# Swapping side chains on a minibinder for a DUF3293 protein

The target is a DUF3293 domain-containing protein from Deinococcus.

Target sequence: MEKTLIQAYLNSPYTYNSTRLHLGESRSELSVVFPERWAMVTAFNPESRQLTPEENQERHAALEVAVRQLGHPVDHYVAGEGEWEEPGCFIRGISLAEAVQLGRDFQQNAVLFGVGSRVALVWVDPVIAVRMWWTQHLV

Starting minibinder: EEEEEERRERIVDLILLAFRLWKSLGEKVRSESSDDEVEIELWIVLPDDDDDNAALVVLRITLPRGGGRRVVTATYRGGKIYLVAIV

This is the structural model for those sequences.
Amino acid sequence: MEKTLIQAYLNSPYTYNSTRLHLGESRSELSVVFPERWAMVTAFNPESRQLTPEENQERHAALEVAVRQLGHPVDHYVAGEGEWEEPGCFIRGISLAEAVQLGRDFQQNAVLFGVGSRVALVWVDPVIAVRMWWTQHLV
Amino acid sequence: EEEEEERRERIVDLILLAFRLWKSLGEKVRSESSDDEVEIELWIVLPDDDDDNAALVVLRITLPRGGGRRVVTATYRGGKIYLVAIV
């Protein structure tokens, strides 16, 4: 695992419910409420390899189907900003094991898993996690 | 400001260490056993009030066929790991 890639994951912005969020090292007040259990999973750019917009949209549609087949309602988030945005599924009520398996099924390096504002960045193979917090200030 | 940059770099270094530890544990397990169904999760838990360079490292080991789960807890401080508990 390259240091630069880890830094990219840790420093990425996330947009959910019109709120921009970042991973932080301590608890912070938020203007948005997060559910008791949730995950953020993308199907874009498997193995961090850039795909065409058409290929990524096909993968995103497949992810939505997979989430619904697990019996979870589907919502949305966007990682990144500007020309480098990656949409994904915000999934309420999902277990960590389910989120990790979705990430694996869609060849992702990592997913986010959370309990309220307590956010873990979770690599899916191997399963290595760091437990952080959502914050709305730029880090 | 410099303290925030140092904290972020420490987290990056901890994650890199976690990948190295996982690789080492996997090699050791395979050399002593052929059980591919053992799953290892490694968690880095940062303290809420930041007790200087300290982090909690938790391994969760899931044995095959419902054999249960074992938890090894350690602290990471000053570049070293100190075992706290095995459950």
């Amino acid at each position: 695992m390259e240091k630069t890639l880890i830094q990219a994951y840790l420093n990425s912005p996330y947009t959910y419910n019109s709120t921009r969020l970042h991973l932080g090292e301590s608890r912070s007040e938020l203007s948005v409420v997060f559910p008791e259990r949730w995950a953020m999973v993308t199907a874009f750019n498997p193995e961090s390899r850039q795909l065409t917009p058409e290929e990524n949209q096909e993968r995103h549609a497949a992810l939505e189907v997979a989430v619904r087949q697990l019996g979870h309602p589907v919502d949305h988030y966007v990682a990144g900003e500007g020309e480098w945005e990656e949409p994904g599924c915000f999934i309420r009520g999902i277990s960590l094991a389910e989120a990790v398996q979705l990430g694996r099924d869609f060849q992702q390096n990592a997913v986010l898993f959370g309990v309220g504002s307590r956010v873990a960045l979770v690599w899916v193979d191997p399963v290595i996690a760091v437990r952080m917090w959502w914050t709305q200030h730029l880090v | 400001e410099e303290e925030e940059e140092e904290r972020r770099e420490r987290i990056v270094d901890l994650i890199l260490l976690a990948f190295r530890l996982w690789k080492s544990l996997g090699e050791k397990v395979r050399s002593e056993s052929s059980d591919d169904e053992v799953e290892i999760e490694l968690w880095i838990v940062l303290p809420d009030d930041d007790d200087d360079n300290a982090a909690l490292v938790v391994l969760r080991i899931t044995l095959p066929r419902g054999g249960g789960r074992r938890v090894v807890t350690a602290t990471y401080r000053g570049g070293k790991i100190y075992l706290v508990a095995i459950v």

None of these binders was made or tested; their structures and binding effects are all computed.

## Val12→Glu/Val45→Thr

Does Val12→Glu/Val45→Thr enhance binding? No, predicted binding is about the same. On the binder's first helix, Glu12 keeps valine's contacts with the target's Lys3, Ile6 and Gln7 and adds a hydrogen bond to Gln7. On the binder's first strand, Val45 only grazes the target's Arg118, whereas Thr45 hydrogen-bonds to Arg131. The extra bonds bring no clear gain, so the starting sequence remains the working design.

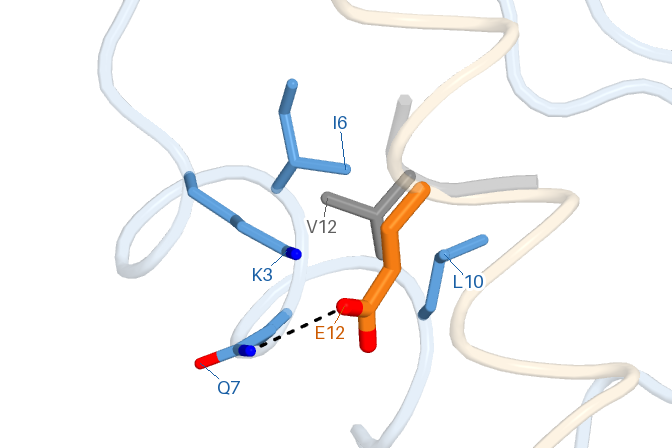
Val12→Glu near the target's Lys3, Ile6, Gln7 and Leu10, with the old side chain gray, the new one orange and target residues blue. Dashes in these pictures mark polar contacts in a single prediction; the text follows the consensus of the predictions, so the two can differ.

## Trp43→Tyr/Val45→Glu

True or false: Trp43→Tyr/Val45→Glu costs the binder some binding. False; it is predicted to gain. Glu45 forms salt bridges with the target's Arg118 and Arg131, offering a complementary charge that neither valine nor threonine can. Nearby on the strand, Tyr43 gives up tryptophan's contacts with the target's Leu96, Ala120 and Arg131, keeps Ala129 and picks up Val127. Charge pairing is a plausible explanation, though neither swap is tested alone. Both enter the working design.

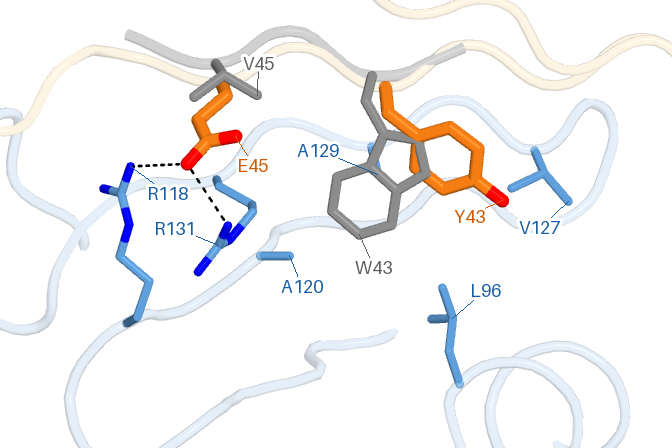
Trp43→Tyr/Val45→Glu with the target's Leu96, Arg118, Ala120, Val127, Ala129 and Arg131.

## Trp22→His/Glu41→Thr

Is there any binding penalty from Trp22→His/Glu41→Thr? Yes, a penalty is predicted. His22, on the helix, still meets the target's Pro126, but with a smaller, more polar ring than tryptophan's. On the strand, Thr41 touches the target's Ala129 and Arg131 instead of Val127, and the binder's Glu39 loses a salt bridge to the target's Arg104. Either swap could be responsible, and neither is kept.

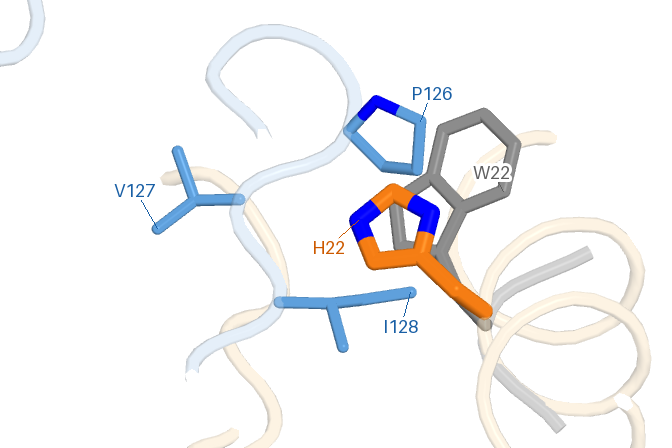
Trp22→His beside the target's Pro126, Val127 and Ile128.

## Ile11→Leu

What does Ile11→Leu do to affinity? It raises the predicted affinity. At this helix position, isoleucine touches the target's Leu10 and Glu25; leucine keeps both and also reaches Met132. The binder's Arg8 gains a hydrogen bond to the target's Asn11, although a few contacts elsewhere disappear. The two isomers differ only in where they branch, so the gain from this lone swap probably reflects shape, perhaps helped by leucine's greater preference for helices. Leu11 joins the working design.

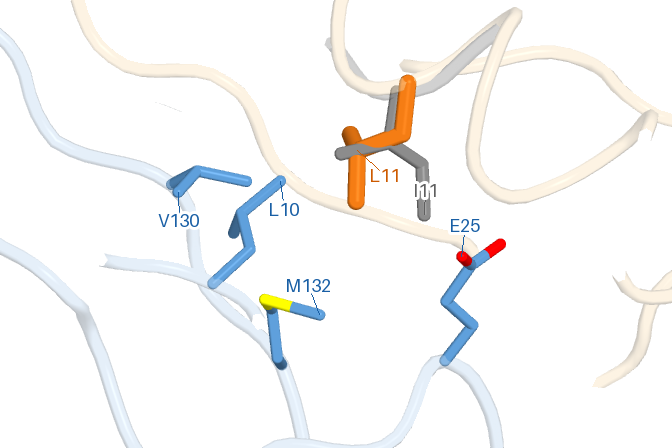
Ile11→Leu among the target's Leu10, Glu25, Val130 and Met132.

## Arg8→Tyr/Glu41→Tyr

Is the Arg8→Tyr/Glu41→Tyr mutant a better binder than the working design? No, it is predicted to be far poorer. From the helix, Arg8 hydrogen-bonds to the target's Asn11 and the backbone of Leu10 and Leu23, and forms a salt bridge with Glu25. Tyr8 merely rests against Leu10 and Asn11. Tyr41 touches the target's Val127 as glutamate does, so the lost arginine network is the likelier cause. Both swaps are discarded.

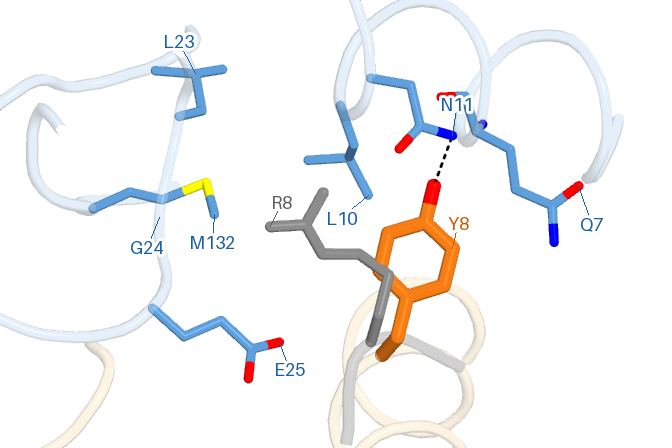
Arg8→Tyr with the target's Gln7, Leu10, Asn11, Leu23, Gly24, Glu25 and Met132.

## Arg7→Lys

Is Arg7→Lys beneficial, detrimental or neutral? It is predicted to be about neutral. Both side chains are long and positively charged, and both lie against the target's Glu25 without forming a salt bridge. This helix position seems not to need arginine's particular bonding geometry. The working design keeps Arg7.

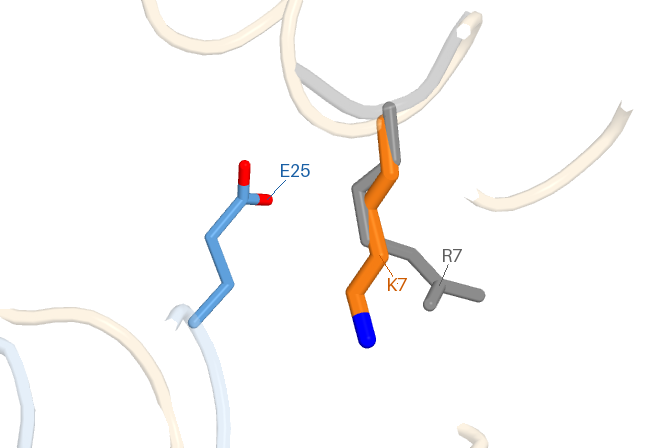
Arg7→Lys next to the target's Glu25.

## Leu11→Phe/Ile44→Met

Does Leu11→Phe/Ile44→Met enhance binding? No, it sharply reduces predicted binding. Phe11 keeps the target's Met132 and gains Val130, but leaves Leu10 and Glu25. Ile44 touches the target's Val130 and pairs through its backbone with Ala129 and Arg131, much as neighboring strands do in a sheet. Met44 loses all of this and meets Glu25 instead, while the binder's Leu42 loses its backbone bond to the target's Val127. The new shapes may push the strands out of alignment. Neither swap is retained.

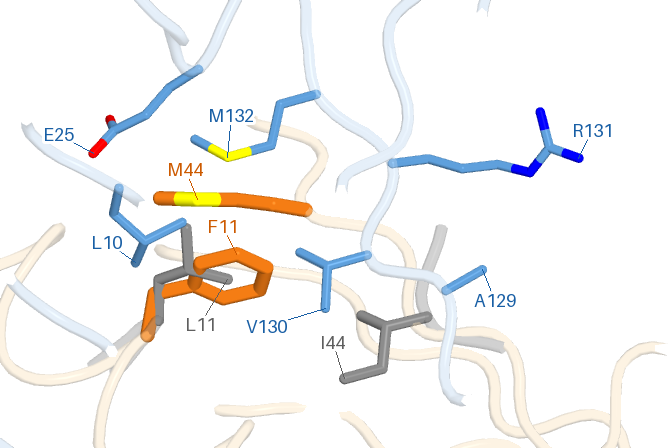
Leu11→Phe/Ile44→Met with the target's Leu10, Glu25, Ala129, Val130, Arg131 and Met132.

## Arg8→Asn/Glu45→Trp

True or false: Arg8→Asn/Glu45→Trp weakens binding. True; a large loss is predicted. Asn8 is polar but short and uncharged, and it only brushes the target's Asn11 and Glu25 where arginine forms bonds. Trp45 still lies against the target's Arg131 but cannot replace glutamate's salt bridges to it and Arg118. Charge pairing is lost on both helix and strand, so the blame cannot be divided. The mutant is dropped.

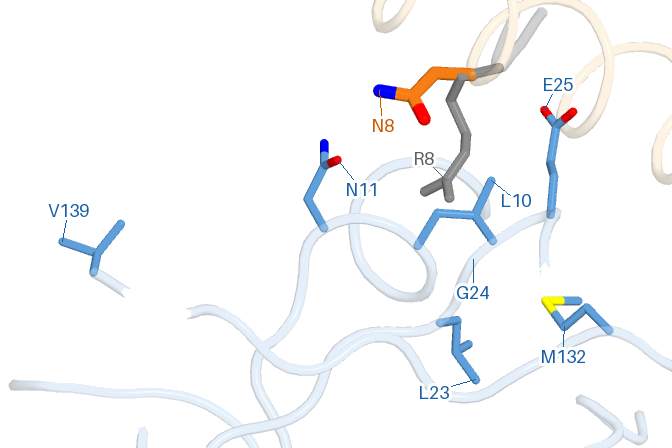
Arg8→Asn with the target's Leu10, Asn11, Leu23, Gly24, Glu25, Met132 and Val139.

## Asp13→Arg/Leu46→Phe

Does Asp13→Arg/Leu46→Phe carry a binding penalty? Yes, a heavy one is predicted. Asp13, on the helix, forms a salt bridge with the target's Lys3; arginine shares that lysine's charge and makes no lasting contact. In the loop after the strand, Phe46 preserves leucine's backbone bonds to the target's Arg118 and Arg131 and its contact with Glu25, but loses Met132. Both changes could contribute, and the working design stands.

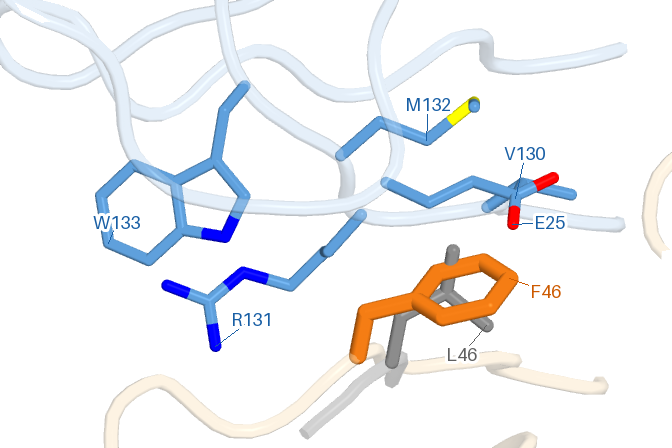
Leu46→Phe near the target's Glu25, Val130, Arg131, Met132 and Trp133.

## Ile40→Lys/Leu46→Tyr

How does Ile40→Lys/Leu46→Tyr affect affinity? It greatly lowers the predicted affinity. Strand position 40 hardly meets the target's Val127 with either side chain. Tyr46, however, keeps only the target's Glu25, losing Met132 and the backbone bonds to Arg118 and Arg131. Together with the phenylalanine mutant, this suggests that a ring fits poorly here, although Lys40 could also disturb the binder's fold. Neither swap is adopted.

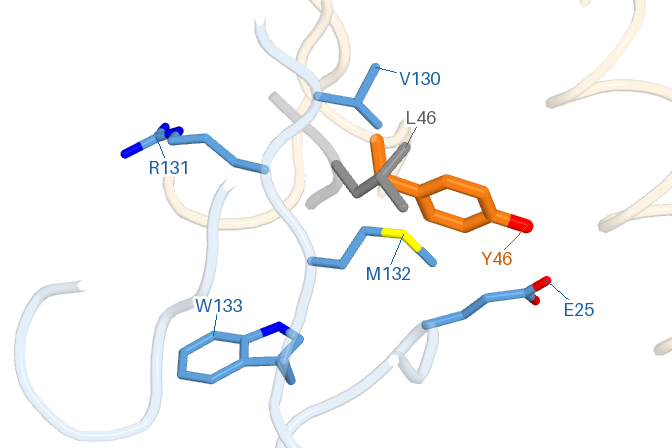
Leu46→Tyr near the target's Glu25, Val130, Arg131, Met132 and Trp133.

## Ile44→Val/Leu46→Glu

Does Ile44→Val/Leu46→Glu bind better than the working design? No, it is predicted to bind much worse. The shorter Val44 loses the backbone bonds to the target's Ala129 and Arg131 and scarcely reaches Val130. Glu46 abandons leucine's partners for the target's Ser26, perhaps because a carboxylate is unwelcome between acidic Glu25 and nonpolar Met132. The binder's Ile40 takes over from Leu42 in pairing with the target's Val127, suggesting that the strand has slipped. Ile44 and Leu46 stay.

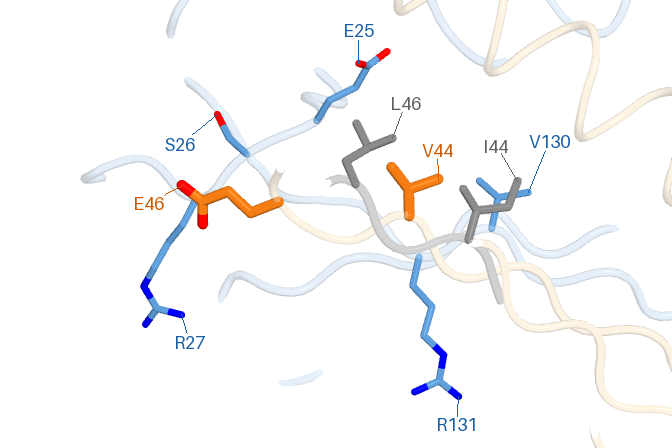
Leu46→Glu/Ile44→Val, with the old binder laid onto the new pose, beside the target's Glu25, Ser26, Arg27, Val130 and Arg131.

## Ile15→Thr/Glu41→Met

Which label suits Ile15→Thr/Glu41→Met: beneficial, detrimental or neutral? Strongly detrimental, by prediction. From the helix, Ile15 nestles against the target's hydrophobic Ile6, Leu10 and Trp123. The smaller Thr15 loses Leu10 and brings a hydroxyl into this oily patch, and the binder's Leu11 also loses the target's Leu10 and Glu25. Met41 keeps its contact with the target's Val127, making Thr15 the stronger suspect. Both are set aside.

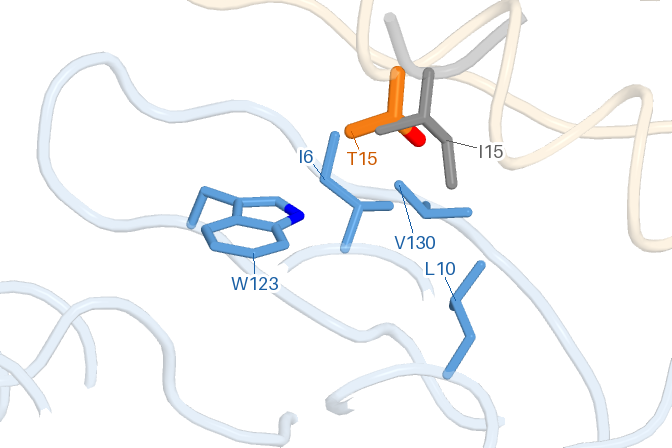
Ile15→Thr among the target's Ile6, Leu10, Trp123 and Val130.

## Leu42→Ile/Pro64→Glu

Does Leu42→Ile/Pro64→Glu enhance binding? Yes, it enhances predicted binding. Ile42 makes the same backbone bonds to the target's Val127 and Ala129 as leucine, and position 64, on the binder's second strand, has no lasting target contact with either residue. The binder's Glu39 regains its salt bridge to the target's Arg104, but contacts otherwise explain little. Isoleucine favors strands and proline tends to disrupt them, so either swap might steady the binder's sheet. Both are carried forward.

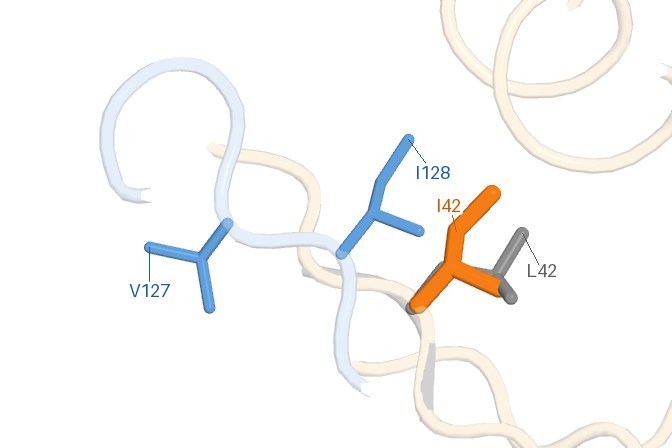
Leu42→Ile beside the target's Val127 and Ile128.

## Glu9→Lys/Glu37→Asp

True or false: Glu9→Lys/Glu37→Asp gives up some binding. True; the model predicts a loss. Glu9, on the helix, forms a salt bridge with the target's Lys3, whereas Lys9 holds no steady contact. Strand position 37 stays off the target with either acid. As with Asp13→Arg, the likely problem is a positive charge facing another. The working design is unchanged.

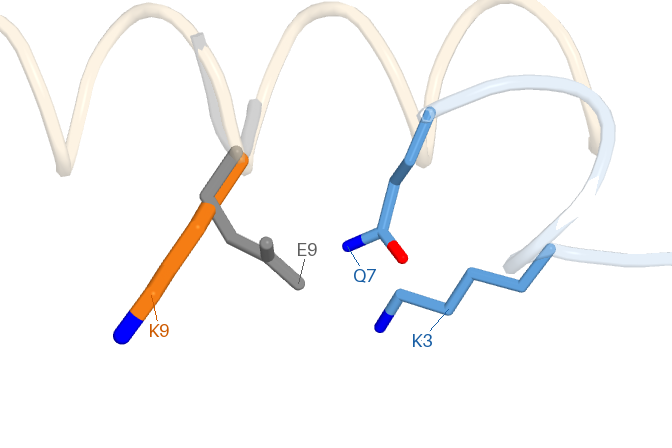
Glu9→Lys near the target's Lys3 and Gln7.

## Glu32→Ala/Glu41→Ser

Any binding penalty from Glu32→Ala/Glu41→Ser? None is predicted, and no bonus either. Helix position 32 makes no lasting target contact before or after, and Ser41 touches the target's Val127 just as glutamate does. Position 41 therefore seems not to require a charge or a long side chain, though that does not clear the other residues tried there. Neither swap is taken up.

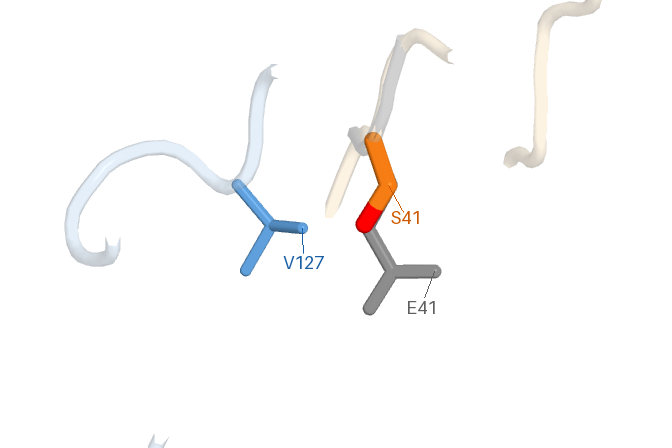
Glu41→Ser next to the target's Val127.

## Leu14→Ala/Leu16→Ala

What does Leu14→Ala/Leu16→Ala do to affinity? It reduces predicted affinity by a wide margin. On the helix, Leu16 rests against the target's Ile6, while Ala16 touches Lys3 instead. Position 14 has no steady target contact either way, but its leucine may support the binder's own fold. Trimming both could cost interface and internal packing together, and the leucines stay.

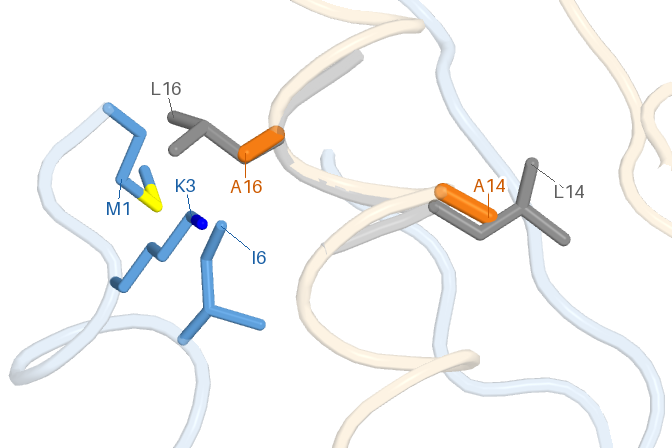
Leu14→Ala/Leu16→Ala with the target's Met1, Lys3 and Ile6.

## The resulting design

The best design overall carries Ile11→Leu/Leu42→Ile/Trp43→Tyr/Val45→Glu/Pro64→Glu. It is predicted to bind far better than the starting minibinder, with a confidently modelled interface.

Final minibinder: EEEEEERRERLVDLILLAFRLWKSLGEKVRSESSDDEVEIEIYIELPDDDDDNAALVVLRITLERGGGRRVVTATYRGGKIYLVAIV

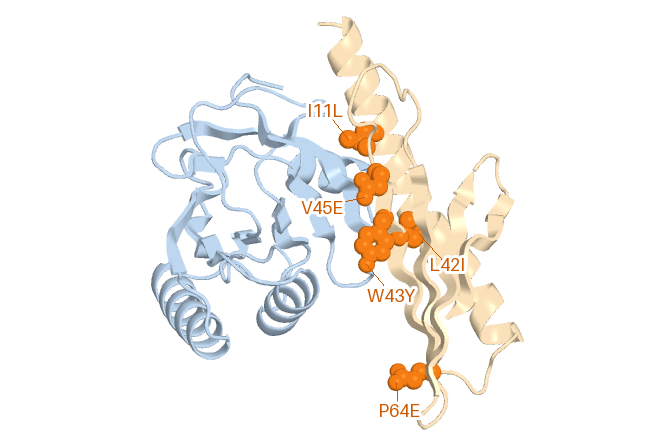
The whole final complex, with the target pale blue, the binder pale orange and side chains that differ from the start as orange spheres.

## What this target wants

The predictions favor a helix and a strand gripping the target together. Most mutants contain paired swaps, so preferences at individual positions are largely inferred.

On the binder's helix, they favor nonpolar side chains: Leu11 against the target's Leu10 and Met132, Ile15 against Ile6, Leu10 and Trp123, and Leu16 against Ile6. The binder's Phe19, never varied, and Trp22 cover the area around the target's Pro126. Leucine over isoleucine at position 11 is the one gain traced to a single swap.

Along the binder's strand, they favor Ile42 and Ile44 pairing with the backbone of the target's Val127, Ala129 and Arg131, with Tyr43 between them and Leu46 reaching the target's Met132. Around these contacts, charges should complement the target: the binder's Arg8 for Glu25 and nearby hydrogen-bond acceptors, Glu9 and Asp13 for Lys3, and Glu45 for Arg118 and Arg131.

The predictions disfavor mutants that replace Arg8, put positive charge opposite the target's Lys3, shrink the helix's nonpolar side chains, place a ring or an acid at position 46, or disturb the strand pairing at position 44. Added hydrogen bonds alone do not guarantee better predicted binding.